Replacements in a nanobody against a GNAT family N-acetyltransferase

Target, a GNAT family N-acetyltransferase from Actinomycetes (possibly one domain of it): MDIDRVAELRRWEEAGAVWRVVGRTATSVTISLLSCDGGEQVGLFTSADPRVLDFLGDRVTSEE

Starting nanobody, numbered sequentially along the chain: EVQLQESGGGLVQAGGSLRLSCAASGSTSGIDFMGWYRQAPGKQREVVAVITSTGSAVPVDSVKGRFTISRDNAKNTVYLQMNSLKPEDTAVYYCNVQIKTGGWTQEWGKGTLVTVSS

The predicted pose of the binder on its target:
């Protein structure tokens, strides 16, 4: 059972912190979790969960 | 357009070391995050380590303490120093760059094979 990454990404956004898509394949996405100022990486994961892909859509960053 | 060239792969005995390089050429001014990924036989491609343009680097837990990602912005090159190699590290290693111009794009390298024998 994987961690609920959609809930994690929502909480990251709600806390004013930044996430970035740092790689995509046909079936997976890799996300960097960054500090609120966007200067320091504090987490990194790859997910193939369709719910994560749906949550992200075309976005590359939580900041736009 | 950006082209990526990996090098440094090969056959090494367990406990050994290798250093991978990935040089970016072409329209490199928009390069942002750079990273290393790997794909073992029968598995999906997964991240190994990512480094920001300012040098903030994060490896995944499985290689933390053994692998170090670094970059030379003047050369548009990202490196992966791999120490204390294990047979489980056997995979094709790919570099990736994230590129910001008008929008976001990415480029993947062709891959370099690392084989770690026991």
């Amino acid at each position: 059972m994987d961690i609920d990454r959609v809930a994690e990404l929502r909480r990251w956004e709600e806390a004013g912190a930044v996430w970035r898509v740092v790689g995509r394949t046909a079936t997976s996405v890799t996300i960097s979790l960054l500090s609120c100022d966007g200067g320091e990486q504090v987490g990194l994961f790859t997910s193939a969960d369709p719910r994560v892909l749906d949550f992200l859509g075309d976005r590359v960053t939580s900041e736009e | 357009e950006v082209q990526l060239q990996e090098s440094g792969g090969g056959l090494v005995q367990a406990g050994g070391s290798l250093r991978l390089s990935c040089a970016a050429s072409g329209s490199t001014s928009g390069i942002d995050f750079m990273g290393w990924y790997r794909q073992a036989p029968g598995k999906q491609r997964e991240v190994v380590a990512v480094i920001t343009s300012t040098g903030s680097a994060v490896p995944v837990d499985s290689v933390k303490g053994r692998f170090t990602i670094s970059r030379d912005n003047a050369k548009n090159t990202v490196y992966l120093q791999m120490n204390s190699l294990k047979p489980e590290d056997t995979a094709v290693y790919y570099c990736n760059v994230q590129i910001k111009t008008g929008g976001w794009t990415q480029e993947w390298g062709k891959g370099t094979l690392v084989t770690v024998s026991s």

Every structure and binding effect described here is predicted by computation, not measured.

1. Q: The binder's Asp32, in CDR1, forms a salt bridge with target Arg20. True or false: D32R would cost the binder some of its predicted binding.
A: True, and the loss is large. The design has no reliable bound pose, plausibly because a positive side chain now faces the positive Arg20. The starting design remains the parent.

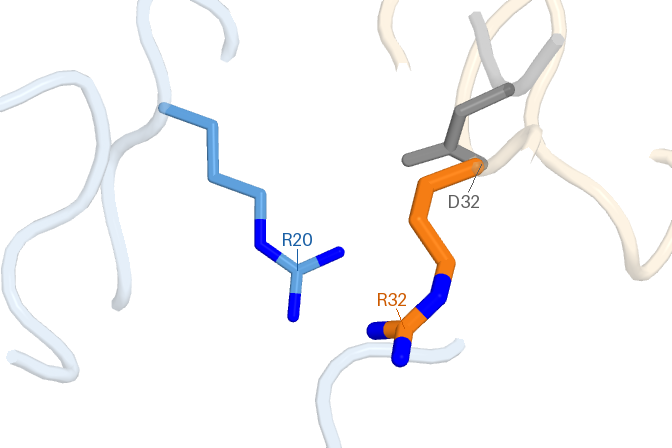
D32R beside target Arg20, with the old side chain in gray, the new one in orange and the target residue in blue. Only one of the repeated predictions is pictured each time, with dashes for its possible hydrogen bonds; the text goes by what most predictions agree on, which may be fewer bonds.

2. Q: The binder's Ser56, in CDR2, hydrogen bonds with target Gln41, using the backbones of both. Suppose someone swapped in S56R. Would that be an upgrade?
A: No, a steep downgrade is predicted. The binder cannot be placed on the target with confidence. Backbone bonds need a close approach, which may leave no room for arginine. The parent stays.

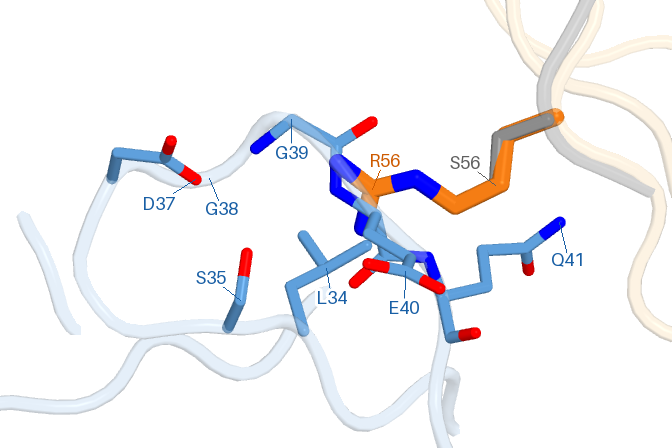
S56R laid onto the parent's pose, near target Gly39, Glu40 and Gln41.

3. Q: The binder's Phe33, in CDR1, rests against target Arg20, Val22 and Leu34. Should I expect F33Y to boost binding?
A: Yes, a boost is predicted. Tyr33 gives up Leu34 but stays against Arg20 and Val22 and adds a hydrogen bond to Arg20. Elsewhere, binder Asp32 loses its salt bridge and binder Trp108 reaches target Thr25. The likely benefit is a ring that still covers Val22 while offering Arg20 a polar partner. This design becomes the parent.

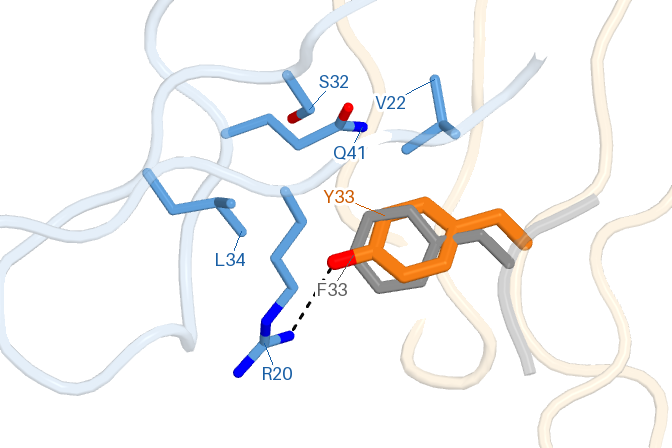
F33Y among target Arg20, Val22, Ser32 and Leu34.

4. Q: In CDR2, the binder's Ser56 bonds with target Gln41, and its Val58 lies against target Gln41 and Leu44. True or false: S56N with V58T would cost some predicted binding.
A: True, the modelled binding drops. Asn56 keeps the bonds to Gln41 and touches target Glu40, while Thr58 keeps valine's contacts and adds a hydrogen bond to Gln41. Other polar contacts appear, including the Asp32 salt bridge, but binder Trp104 lets go of target Val21 and Gly23. That shift, or the cost of a hydroxyl beside nonpolar Leu44, may outweigh the gains. Neither replacement can be blamed alone, and neither is kept.

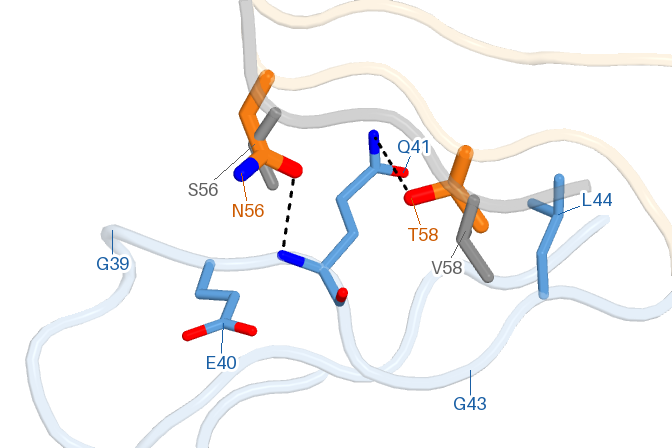
S56N and V58T with target Glu40, Gln41 and Leu44.

5. Q: The binder's Val50, in CDR2, contacts target Val22 and Leu44 and bonds through its backbone to Gln41. Its Trp104, in CDR3, bonds to the backbone of target Val21 and covers Val21, Gly23, Arg24 and Val60. Suppose someone swapped in V50L and W104T. Would that be an upgrade?
A: No, the prediction is a large downgrade. Leu50 keeps valine's contacts, but Thr104 only grazes target Val60, and several contacts elsewhere rearrange. Losing the broad indole ring is the likelier cause, though a cost from Leu50 cannot be excluded. The parent stays.

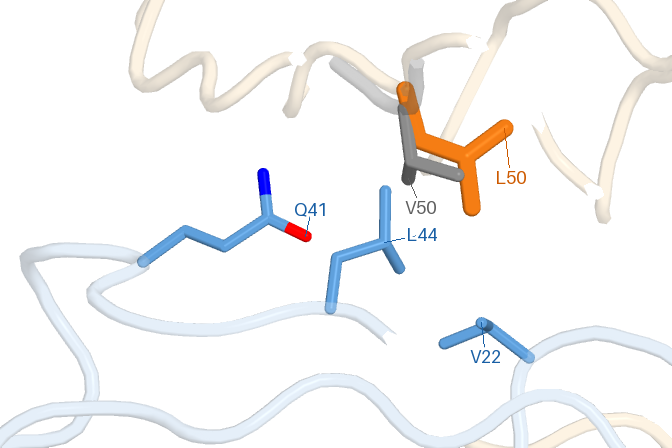
V50L with target Val22, Gln41 and Leu44.

6. Q: The binder's Tyr33 bonds to target Arg20 and leans on Arg20 and Val22, while its Ala57, in CDR2, just brushes target Gln41. Should I expect Y33D with A57P to boost binding?
A: No, expect a sharp decline. No dependable pose emerges, so contacts cannot separate the replacements. Aspartate removes the ring and may put a charge near Val22, while proline could distort the backbone next to binder Ser56. Both are dropped.

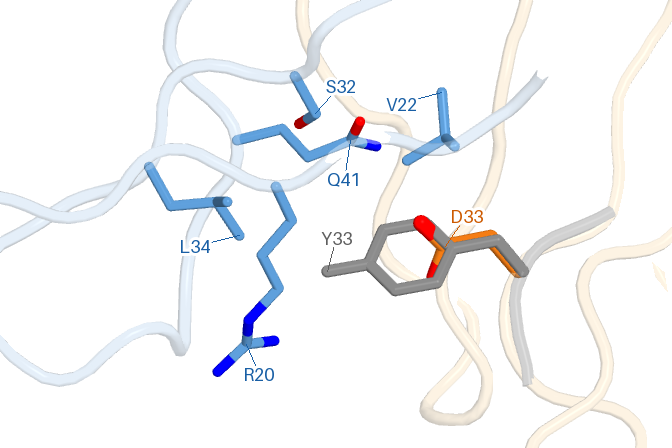
Y33D laid onto the parent's pose, near target Arg20, Val22 and Leu34.

7. Q: The binder's Tyr33 sets its ring against target Arg20 and Val22. True or false: Y33G would cost some predicted binding.
A: True, binding is computed to weaken. Gly33 makes no lasting contact with the target. As the only replacement here, it suggests that the side chain contributes by covering Val22 and the long arm of Arg20. Tyr33 stays.

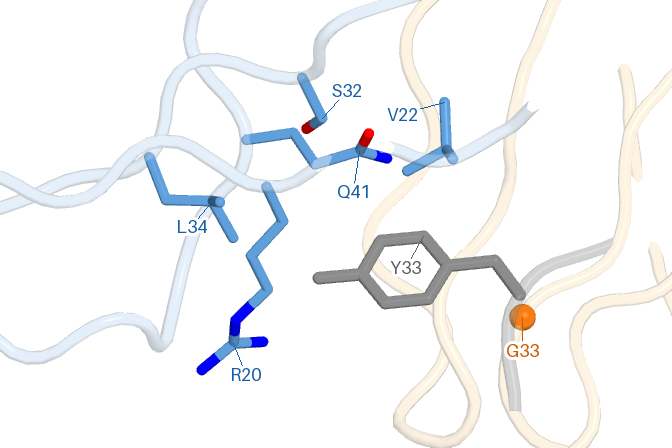
Y33G with target Arg20, Val22 and Leu34.

8. Q: The binder's Val58 touches target Gln41 and Leu44, and its Asn96, in CDR3, skims target Val22 and Gly23. Suppose someone swapped in V58L and N96S. Would that be an upgrade?
A: No, a downgrade is predicted. Leu58 lies along target Gln41, Val42 and Gly43, and Ser96 has no steady partner on the target. The Asp32 salt bridge returns, but binder Arg45 leaves target Thr25 and binder Trp104 leaves target Val21. These mixed changes do not reveal which replacement is responsible. The parent stays.

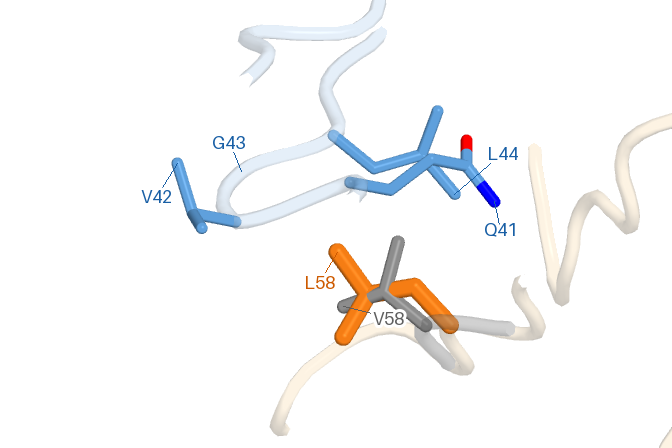
V58L with target Gln41, Val42, Gly43 and Leu44.

9. Q: The binder's Ser56 still hydrogen bonds with target Gln41. True or false: S56R, now made in the Tyr33 parent, would cost some predicted binding.
A: True, and a great deal of it. Again there is no trustworthy pose. The result holds with either ring at binder position 33, which points to a local problem in accommodating arginine. Ser56 stays.

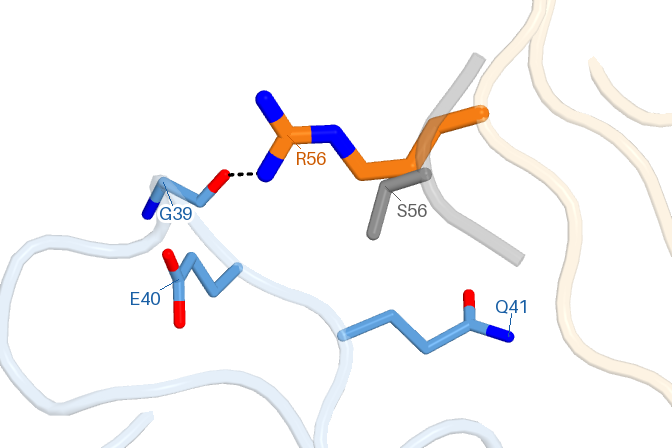
S56R with target Gly39, Glu40 and Gln41.

10. Q: The binder's Ser56 meets a target loop at Gln41. Suppose someone swapped in S56W. Would that be an upgrade?
A: No, the computed result is a severe downgrade, with no convincing placement on the target. Tryptophan is uncharged, so bulk is the simplest explanation it shares with arginine. That fits the smaller asparagine preserving the Gln41 bonds in design 4. The parent stays.

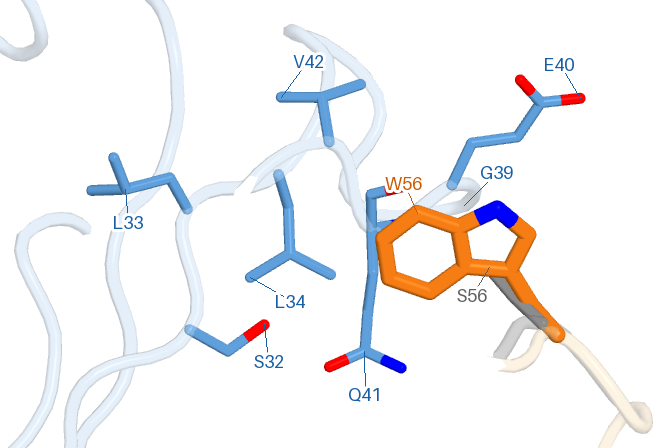
S56W laid onto the parent's pose, near target Leu34, Glu40, Gln41 and Val42.

11. Q: The binder's Gln106, in CDR3, lies against target Arg24 and hydrogen bonds to its backbone. Should I expect Q106L to boost binding?
A: No, expect a large decline. Leu106 touches target Val22 and Gly23 instead. Farther off, binder Val47 loses target Phe45 and Thr46, and binder Thr52 loses target Gln41, although CDR1 gains contacts. Leucine's side chain cannot hydrogen bond, and losing that anchor may let the binder shift. Gln106 stays.

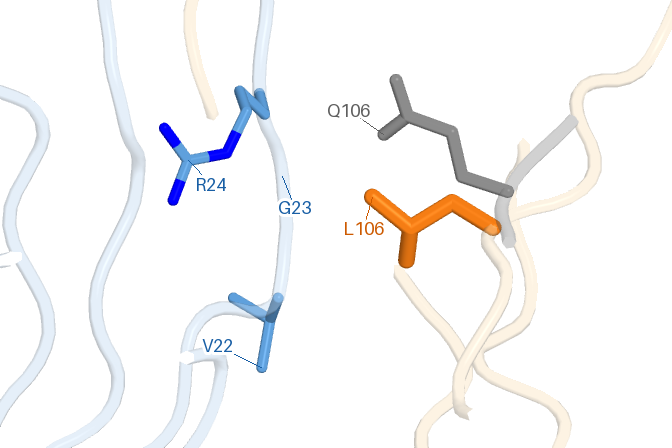
Q106L with target Val22, Gly23 and Arg24.

12. Q: The binder's Gln106 presents a neutral amide to target Arg24. True or false: Q106E would cost some predicted binding.
A: True, though the predicted loss is smaller than with leucine. Glu106 keeps a hydrogen bond to the Arg24 backbone but no longer nestles against that residue. Polar contacts form elsewhere, while binder Trp104 loses target Val21. A neutral amide seems to suit this spot better than a carboxylate, which is costlier to take out of water. The parent stays.

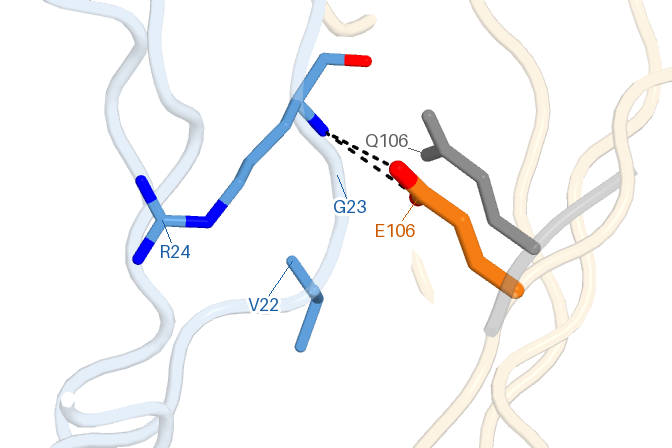
Q106E with target Val22, Gly23 and Arg24.

13. Q: The binder's Tyr33 engages target Arg20 and Val22, and its Ser56 bonds with target Gln41. Suppose someone swapped in Y33T and S56R. Would that be an upgrade?
A: No, a major downgrade is predicted, and the pose is too uncertain to read. S56R alone gives a similar outcome, so this design says little about threonine at position 33. Neither replacement is kept.

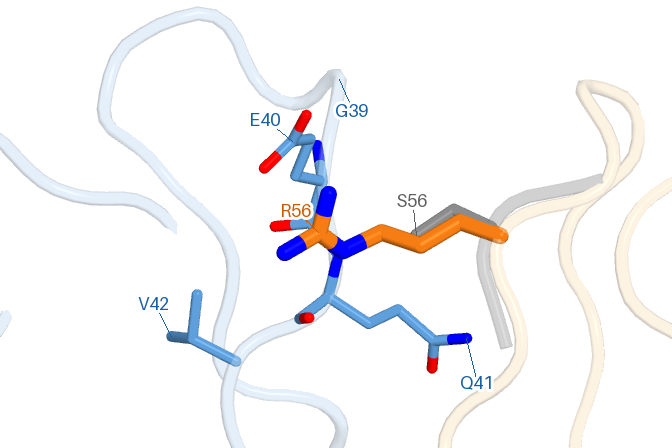
S56R laid onto the parent's pose, near target Glu40, Gln41 and Val42.

14. Q: The binder's Trp104 spans target Val21, Gly23, Arg24 and Val60 and bonds to the Val21 backbone. Should I expect W104I to boost binding?
A: No, expect a decline. Ile104 reaches only target Val60, and new polar contacts from binder Asp32, Tyr37 and Gln98 do not make up the difference. Being hydrophobic is apparently not enough, since isoleucine lacks the indole's flat surface and its hydrogen bond donor. Trp104 stays.

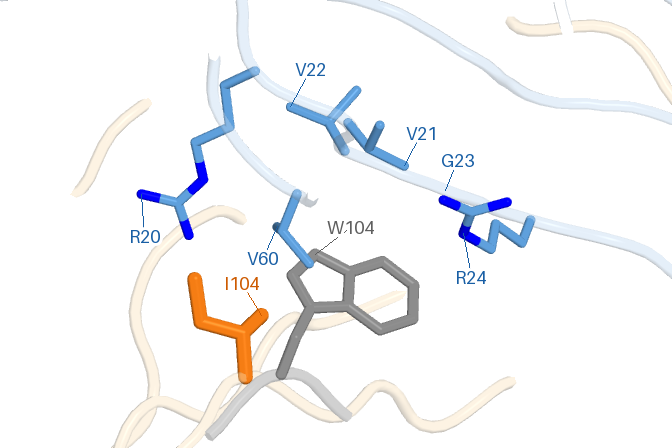
W104I with target Val21, Gly23, Arg24 and Val60.

15. Q: The binder's Val58 contacts target Gln41 and Leu44, and its Gln106 holds target Arg24. True or false: V58A with Q106T would cost some predicted binding.
A: True, the modelled loss is large. Ala58 still touches Gln41 and Leu44, but Thr106 has no stable target contact. Binder Arg45 and Val47 also slip from target Thr25 and Phe45, respectively. Threonine is probably too short to reach Arg24, though the smaller alanine may share the blame. The parent stays.

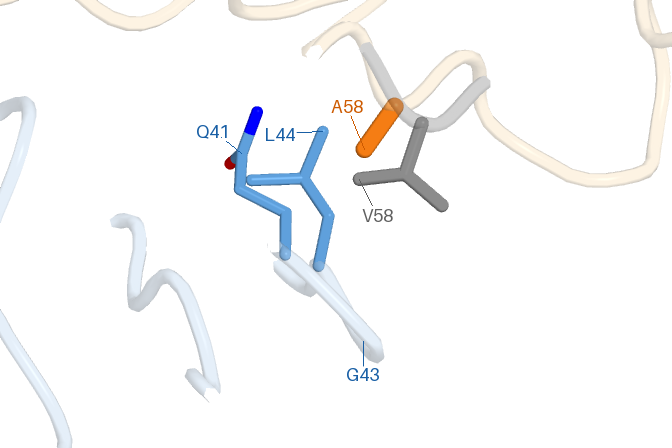
V58A with target Gln41, Gly43 and Leu44.

16. Q: The binder's Tyr33 bonds to target Arg20 and covers Val22, while its Val58 meets target Gln41 and Leu44. Suppose someone swapped in Y33F and V58L. Would that be an upgrade?
A: Yes, an upgrade is predicted. Phe33 gives up the hydrogen bond but regains target Leu34, and Leu58 extends along target Gln41, Val42 and Gly43. The Asp32 salt bridge returns, binder Tyr37 bonds to the target's Val22 backbone, and binder Val50 settles against Gln41, while binder Trp104 loses target Val21 and Gly23. The longer leucine may fit this stretch of the target better. If so, the decline in design 8 could reflect N96S or the pairing with Tyr33. Both replacements are kept.

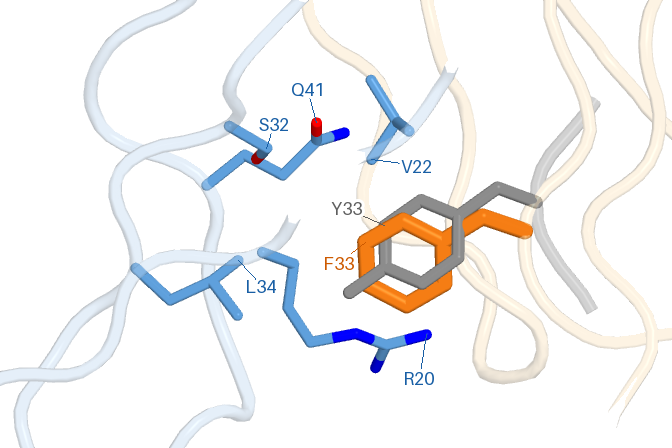
Y33F with target Arg20, Val22 and Leu34.

The best design overall is design 16: EVQLQESGGGLVQAGGSLRLSCAASGSTSGIDFMGWYRQAPGKQREVVAVITSTGSALPVDSVKGRFTISRDNAKNTVYLQMNSLKPEDTAVYYCNVQIKTGGWTQEWGKGTLVTVSS

Because position 33 has returned to phenylalanine, V58L is the only difference from the start and accounts for the predicted gain over it. The modelled interface is moderately confident.

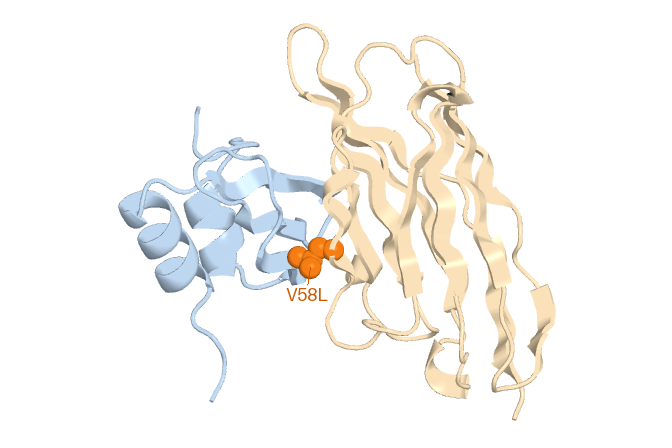
The whole final complex, with the target in pale blue, the binder in pale orange and the V58L side chain as orange spheres.

For this target, the predictions favor an aromatic ring at binder position 33, over target Arg20 and Val22, with aspartate beside it at 32. Tyrosine does better than phenylalanine alongside Val58, but the best design pairs Phe33 with Leu58. In CDR2, they favor the small Ser56 close to target Gln41 and the nonpolar Leu58 along target Gln41 to Gly43. In CDR3, they favor the broad ring of Trp104 against target Val60 and the long, neutral amide of Gln106 at the target's Arg24 backbone. Binder framework residues Tyr37, Arg45, Val47 and Trp108 also make contact, but no design varies them.

The predictions argue against arginine at binder position 32, bulk at 56, removing the ring at 33 or 104, and a nonpolar, acidic or probably shorter side chain at 106. They also caution against judging a design by one attractive contact, since several that restore the salt bridge to target Arg20 are still predicted to bind less well.